The target is a hemerythrin-like domain-containing protein from Hyphomonas, possibly just one domain of it.

Target sequence: MPEAIEILKAEHRVFRRFLDLFELELAAFEAGRSPRYELLEMLLDYFTSFPDEWHHRKEDLIYDVLVTRSDLARPALDDLRADHERLAAGARQFGEHISELRQGSDLPMEVIVETGAVYTRLLRRHMVKEDNVFFPMAERQLTLEDWRDVEYAIQASCEDPDLRTRLDRIDSVARAIEAIMLNEGA

Starting binder: SFEKLKERLRKLFKEFGFDEKILEKALKSKDFRNAYGISDSGDLDDDFDDDFTDKQIKNIFYAIILIFEP

Co-folded model of the target and the binder:
């Protein structure tokens, strides 16, 4: 299995862990309890930044090579890119709901829970399509040289100091979320 | 329904001259079925349209070819 796919799958496992935590906070809304708003804001900060700023950029490098190898892949890849746009919009919409609530808005709990559930369901399905369709397709179609070129381009992107600064901030957010998860697992 | 999906895919395999055993292999893959919301019983998930569009059917067809063709 190419290293790039291993890394992307590992990032999907992080997304699933953070979604599990997000679903617990949605259950608090559903039960009429106050959720941990600081935790929700960290989760939203993560989901509105890391996917677009890095995760999807790495997938796009693979995408661009894959369509060169087989134009038949284009419809499946277009579907996945459309998911990226819907996911970004869904995360922003949920963030707006949380912001409105914290400013004293009388927003119905059903709207918040449904918006969060729709986002979660979309992201979980998106990752299943990537894990079970996109990654196997890329593994079958890309050559060893293609994988070396993709992985080199990923390394070259990491030399950009602006990207590194943004990724360091996001990593700090992810570590803070993980620290909360470890305390709850004890 | 799953039987309608299977019939529409089978027609594409025949039209394009691909071996229908490739389709059978893909539909036996739990991972592949999971990606499209196809349960072990052959029911479609509520989130998948019972009547896939022609574009959706072509997407599934091409994915099957690219993943499962020998």
């Amino acid at each position: 299995m190419p290293e790039a796919i291993e890394i992307l799958k590992a990032e999907h496992r992080v997304f699933r862990r953070f979604l599990d935590l997000f679903e617990l906070e949605l259950a608090a809304f559903e039960a009429g309890r106050s959720p941990r708003y600081e935790l929700l804001e960290m989760l939203l900060d993560y989901f509105t930044s890391f996917p677009d700023e890095w995760h999807h950029r790495k997938e796009d490098l693979i995408y661009d090579v894959l369509v060169t190898r087989s134009d038949l892949a284009r419809p499946a890849l277009d579907d996945l890119r459309a998911d990226h746009e819907r996911l970004a919009a869904g995360a922003r919409q949920f963030g707006e709901h949380i912001s409105e609530l914290r400013q004293g808005s009388d927003l119905p709990m059903e709207v918040i829970v449904e918006t969060g559930a729709v986002y979660t369901r979309l992201l979980r399905r998106h990752m299943v399509k990537e894990d079970n369709v996109f990654f196997p397709m890329a593994e079958r179609q890309l050559t060893l040289e293609d994988w070396r070129d993709v992985e080199y381009a990923i390394q070259a992107s990491c030399e950009d100091p602006d990207l590194r600064t943004r990724l360091d901030r996001i990593d700090s957010v992810a570590r803070a979320i993980e620290a909360i998860m470890l305390n709850e697992g004890a | 329904s799953f039987e309608k999906l299977k019939e529409r895919l089978r027609k594409l395999f025949k039209e394009f001259g691909f071996d229908e055993k490739i389709l059978e292999k893909a539909l036996k893959s739990k991972d592949f079925r999971n990606a499209y919301g196809i349960s072990d019983s052959g029911d479609l998930d509520d989130d998948f349209d019972d009547d896939f569009t022609d574009k959706q059917i072509k997407n599934i067809f091409y994915a099957i070819i690219l993943i499962f063709e020998p």

All structures and binding outcomes here are computed predictions rather than measurements.

The first mutant is D31S, in the binder's third helix. D31 rests against the target's N132 and hydrogen-bonds to it through its own backbone. The mutant's affinity is estimated to be far lower than that of the starting design, which remains the best so far. No reliable bound structure emerges. Serine has the same backbone, so the aspartate side chain presumably matters, perhaps by stabilizing the local fold.

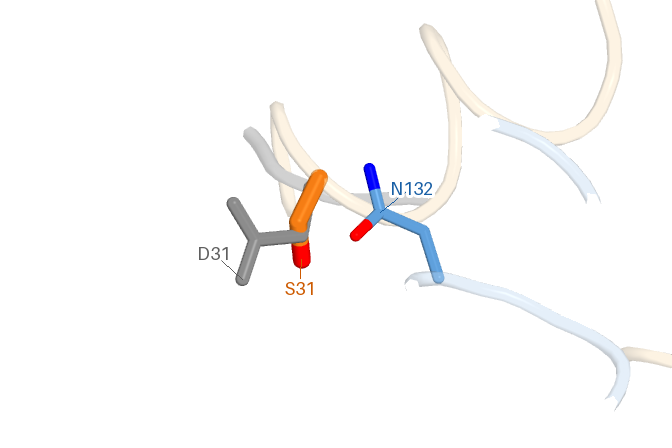
D31S laid onto the earlier design's pose by the target's N132, with the old side chain gray, the new one orange and target residues blue. Each close-up shows one of several predicted models, with close polar atoms joined by dashes; only those that persist from model to model count as bonds in the text.

A35E+Y36F changes the same helix. A35 just grazes the target's V128, K129, N132 and V133, while Y36 packs against V133. The model expects binding to fall sharply and cannot place the binder with confidence. Glutamate may be too big for the spot, or the tyrosine hydroxyl may be missed, but this pair cannot separate the two.

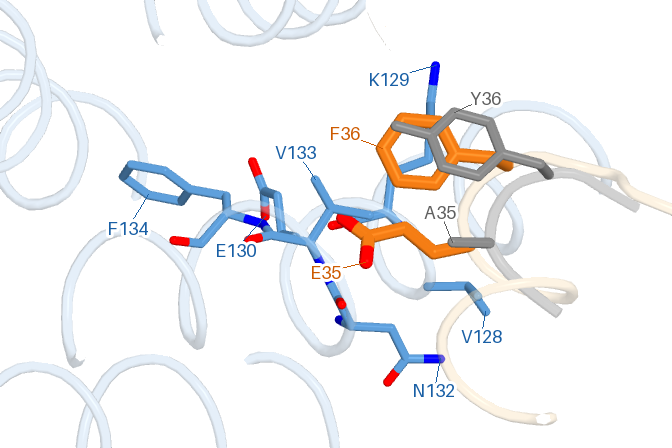
A35E+Y36F laid onto the earlier pose, with target residues including V128, K129, N132 and V133.

Next is N59Y+P70Q. N59, in the fourth helix, lies against the target's P75, and the terminal P70 brushes the target's R140. Per the model, binding moves far downward, with no dependable pose. A bulky tyrosine could crowd P75, though losing the rigid proline could also contribute.

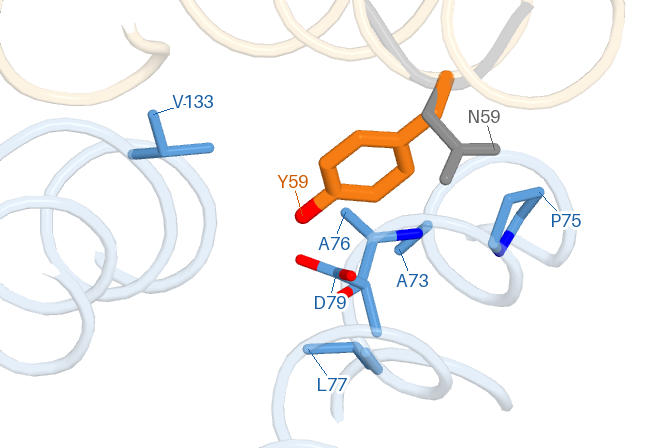
N59Y laid onto the earlier pose near the target's A73, P75, A76 and D79.

L66A shortens a fourth-helix leucine that packs against the target's L72, A73, M137 and Q141 and makes a backbone hydrogen bond to Q141. Its affinity is estimated to be far below that of the best design so far. Alanine still reaches A73 and M137 but loses L72 and Q141, and the binder's N59 and I67 slip off the target's P75 and P136. This largely hydrophobic patch probably needs a larger side chain to cover it.

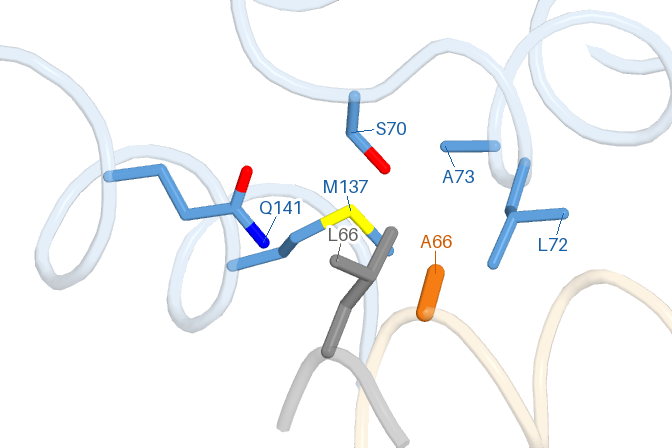
L66A with the target's S70, L72, A73, M137 and Q141.

Y36L+Y62W replaces the tyrosine on the target's V133 and a fourth-helix tyrosine that lies over its L72 and P75. The model expects binding to drop steeply and finds no convincing complex. Both replacements are hydrophobic, which suggests that shape matters too, although either could be responsible.

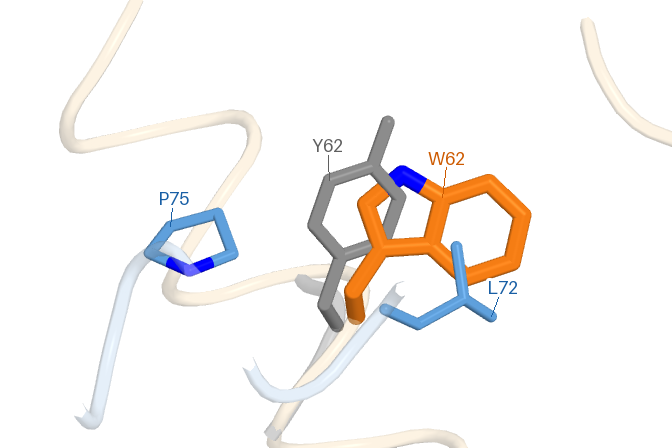
Y62W laid onto the earlier pose beside the target's L72 and P75.

A35E now comes alone, replacing the alanine that skims the target's V128, K129, N132 and V133. Predicted binding moves far downward, again without a trustworthy pose. A35E is therefore enough to account for the earlier double mutant, leaving the effect of Y36F unknown. The helix likely sits too close to the target here for a long, charged side chain, even with K129 nearby.

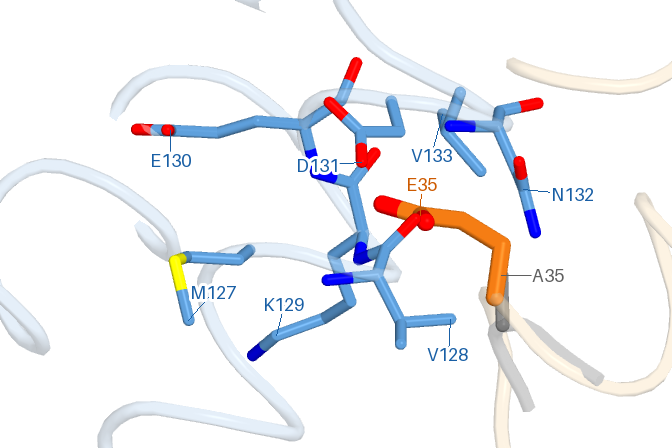
A35E laid onto the earlier pose against the target's M127 through V133.

D50E+E69A changes two loop residues. D50 has no consistent contact with the target, and E69 hydrogen-bonds through its backbone to the target's R140. Affinity is estimated to be higher than that of the best design so far, so both mutations carry forward. A69 keeps the backbone bond, and E50 makes no lasting contact at this stage. The contacts do not explain the gain, and neither mutation can be credited alone.

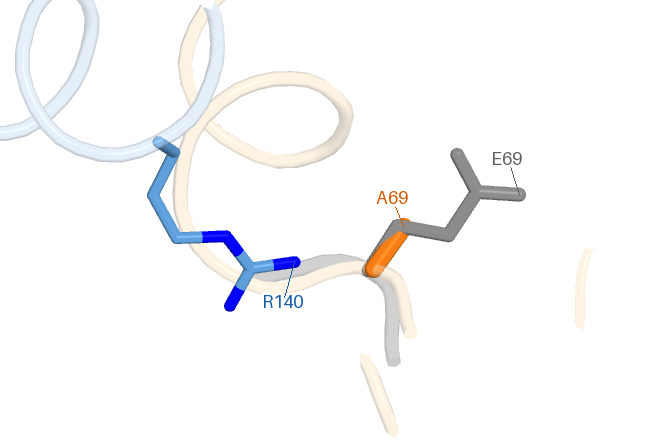
E69A next to the target's R140.

D31S returns on this new background, where D31 still packs against and hydrogen-bonds to the target's N132. The model expects binding to fall a long way, and the binder again has no reliable placement. The repeat supports a role for the aspartate in these designs, without revealing what it is.

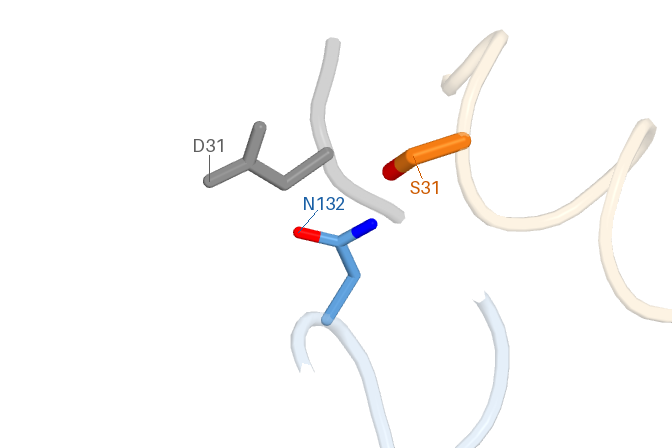
D31S beside the target's N132.

Q56G removes a fourth-helix side chain that has no steady contact with the target. Per the model, binding moves upward, and this becomes the best design so far. G56 makes no steady contact either, but other residues shift. The binder's Y36 now packs on the target's K129, D51 forms a salt bridge with K129, and the backbone of D47 hydrogen-bonds to R125. Meanwhile the binder's N59 and L66 lose touch with P75 and L72, respectively. Glycine's flexibility may let the acidic loop settle closer to the target's basic residues.

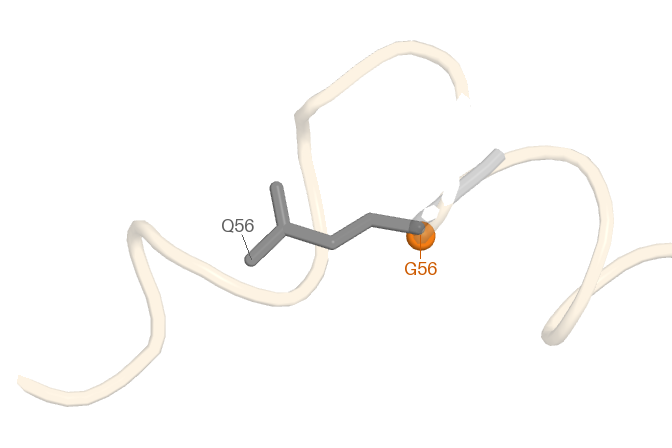
Q56G, with no target residue near enough to be drawn.

A35G takes the methyl group off the alanine that grazes the target's V128, K129, N132 and V133. Affinity is estimated to exceed that of the best design so far, and the mutation is kept. Glycine skims the same residues, while the binder's D47 gains packing on the target's R121, and F48 on V128. The binder's D31 lets go of N132, and Y36 of K129. Taken with A35E, this suggests that space is tight and the smallest residue lets the binder seat better.

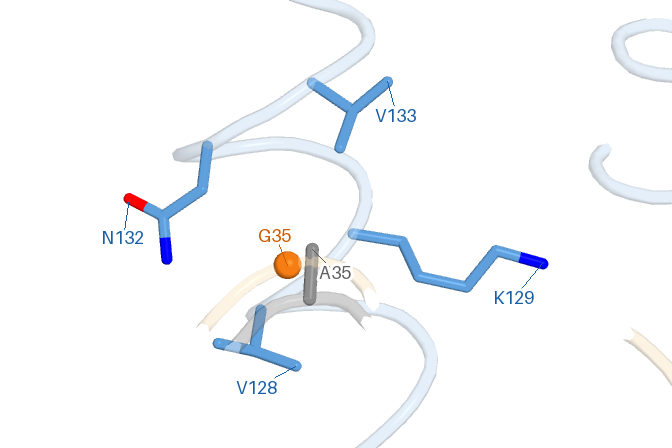
A35G facing the target's V128, K129, N132 and V133.

In D51T+L66N, the loop's D51 starts out salt-bridged to the target's K129, while L66 packs on S70, A73 and M137 and bonds to Q141 through its backbone. The model expects binding to fall sharply. T51 has no steady contact, and the binder's F48 comes away from V128 and K129. N66 keeps the A73, M137 and Q141 contacts and adds hydrogen bonds to the target's S70 and L72 backbone. These evidently do not make up for a lost salt bridge and a polar group on a greasy patch, though the share of each is unknown.

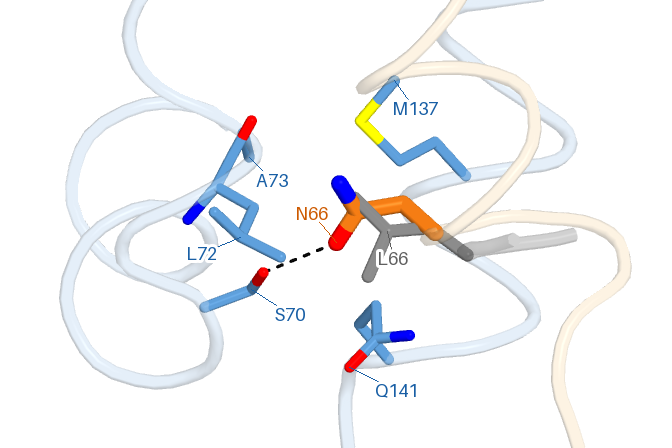
L66N among the target's S70, L72, A73, M137 and Q141.

F48D replaces a loop phenylalanine that lies across the target's R125, V128 and K129. Predicted binding moves downward from the best design so far. D48 makes a salt bridge with R125 but gives up the packing. The binder's D47 also loses its backbone bond to R125, and E50 loses the salt bridges it has by now formed with the target's R86 and R125. The ring probably suits the valine and the hydrocarbon stems of arginine and lysine, whereas another acid may compete with its neighbors.

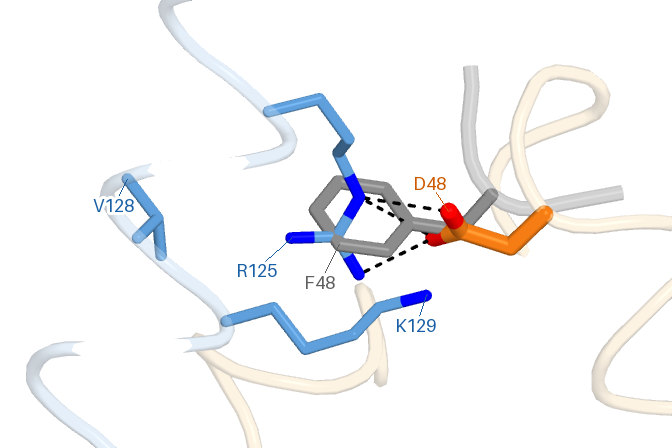
F48D with the target's R125, V128 and K129.

L66H again changes the leucine on the target's S70, A73 and M137. Its affinity is estimated to be lower than that of the best design so far. Histidine hydrogen-bonds to S70, packs on S70, M137 and Q141, and keeps the backbone bond, but leaves A73. Alongside the alanine and asparagine mutants, this suggests the site wants both bulk and nonpolar character.

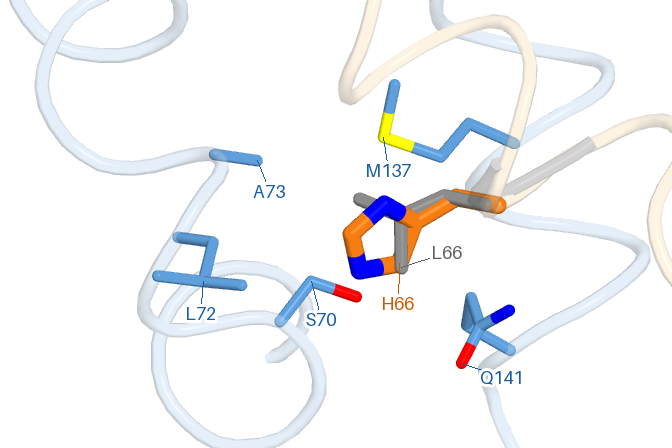
L66H with the target's S70, L72, A73, M137 and Q141.

I67S alters the adjacent residue, which packs on the target's V133 and M137 and hydrogen-bonds through its backbone to R140. The model expects binding to fall. Serine keeps only the backbone bond, and the likely cost is leaving V133 and M137 without the isoleucine's hydrophobic cover.

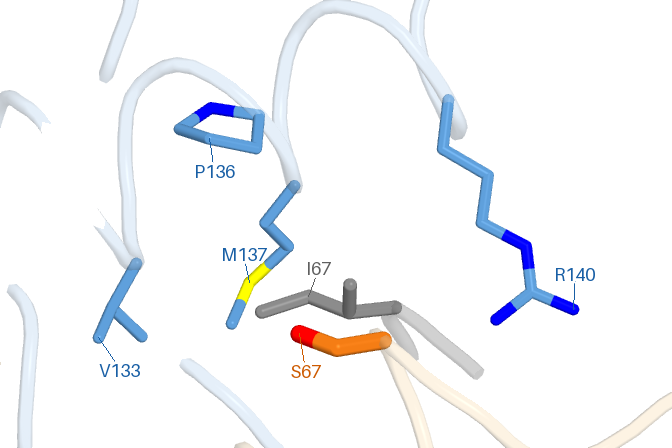
I67S near the target's V133, P136, M137 and R140.

D47L replaces a loop aspartate that packs on and salt-bridges to the target's R121, with a backbone bond to R125. Per the model, binding moves neither clearly up nor down, and the mutation is not kept. Leucine loses both polar interactions but packs against both arginines. Contact with their stems may roughly repay the loss.

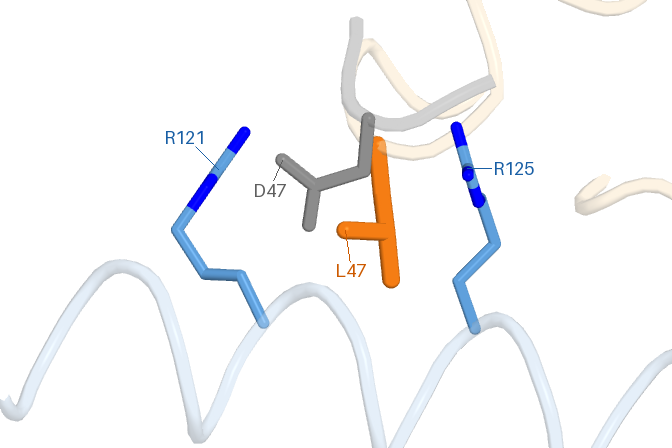
D47L with the target's R121 and R125.

Y62M+A69D changes the tyrosine on the target's L72 and the alanine whose backbone bonds to R140. Affinity is estimated to be close to that of the best design so far, which stays unchanged. M62 still packs on L72, and D69 keeps the backbone bond without gaining a salt bridge. Both positions seem to allow some variation, unless opposing effects cancel.

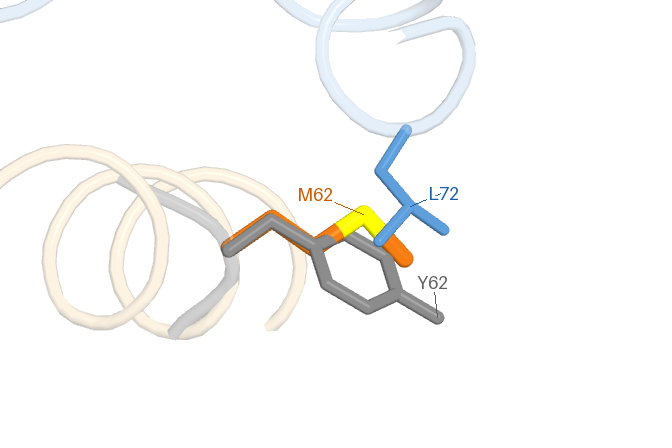
Y62M against the target's L72.

F48L+I67D changes the ring on the target's R125, V128 and K129 and the isoleucine on its V133 and M137. The model expects binding to fall steeply and offers no credible pose. A charge against that hydrophobic surface is a plausible cause, in line with I67S, but the smaller side chain at 48 may contribute.

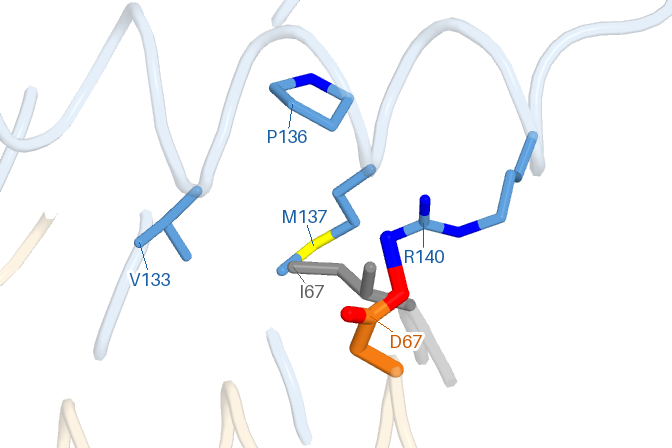
I67D laid onto the earlier pose near the target's V133, P136, M137 and R140.

The best design overall carries A35G+D50E+Q56G+E69A. It is predicted to bind far better than the starting design, with a confidently modelled interface.

Final binder: SFEKLKERLRKLFKEFGFDEKILEKALKSKDFRNGYGISDSGDLDDDFDEDFTDKGIKNIFYAIILIFAP

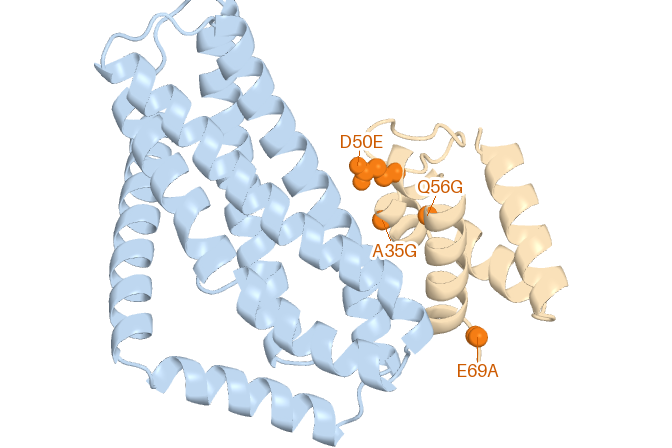
The final complex, with the target pale blue, the binder pale orange and the side chains that differ from the start as orange spheres.

Against this target, the predictions favor hydrophobic cover for the patch around V133 and M137. Leucine at binder position 66 and isoleucine at 67 supply it, supported by F32 and Y36 on V133 and Y62 on L72. Smaller or more polar replacements at 66 and 67 are disfavored, even when they add hydrogen bonds. The target's R140 and Q141 are met by the binder's backbone, so position 69 appears to need no particular side chain.

For the target's basic face, the predictions favor an acidic loop around an aromatic anchor. The binder's F48 lies on R125, V128 and K129, while E50 pairs with R86 and R125, D51 with K129, and D47 with R121, although leucine does about as well at 47. Nearby, the binder's K55 pairs with the target's D79, and N59 rests on P75 and A76.

Glycine is favored at binder position 35, where room seems scarce, and at 56, where it appears to act indirectly. The predictions argue against a large charged residue at 35, against trading the ring at 48 for another acid, and for caution with D31, since serine there is strongly disfavored in both backgrounds tried.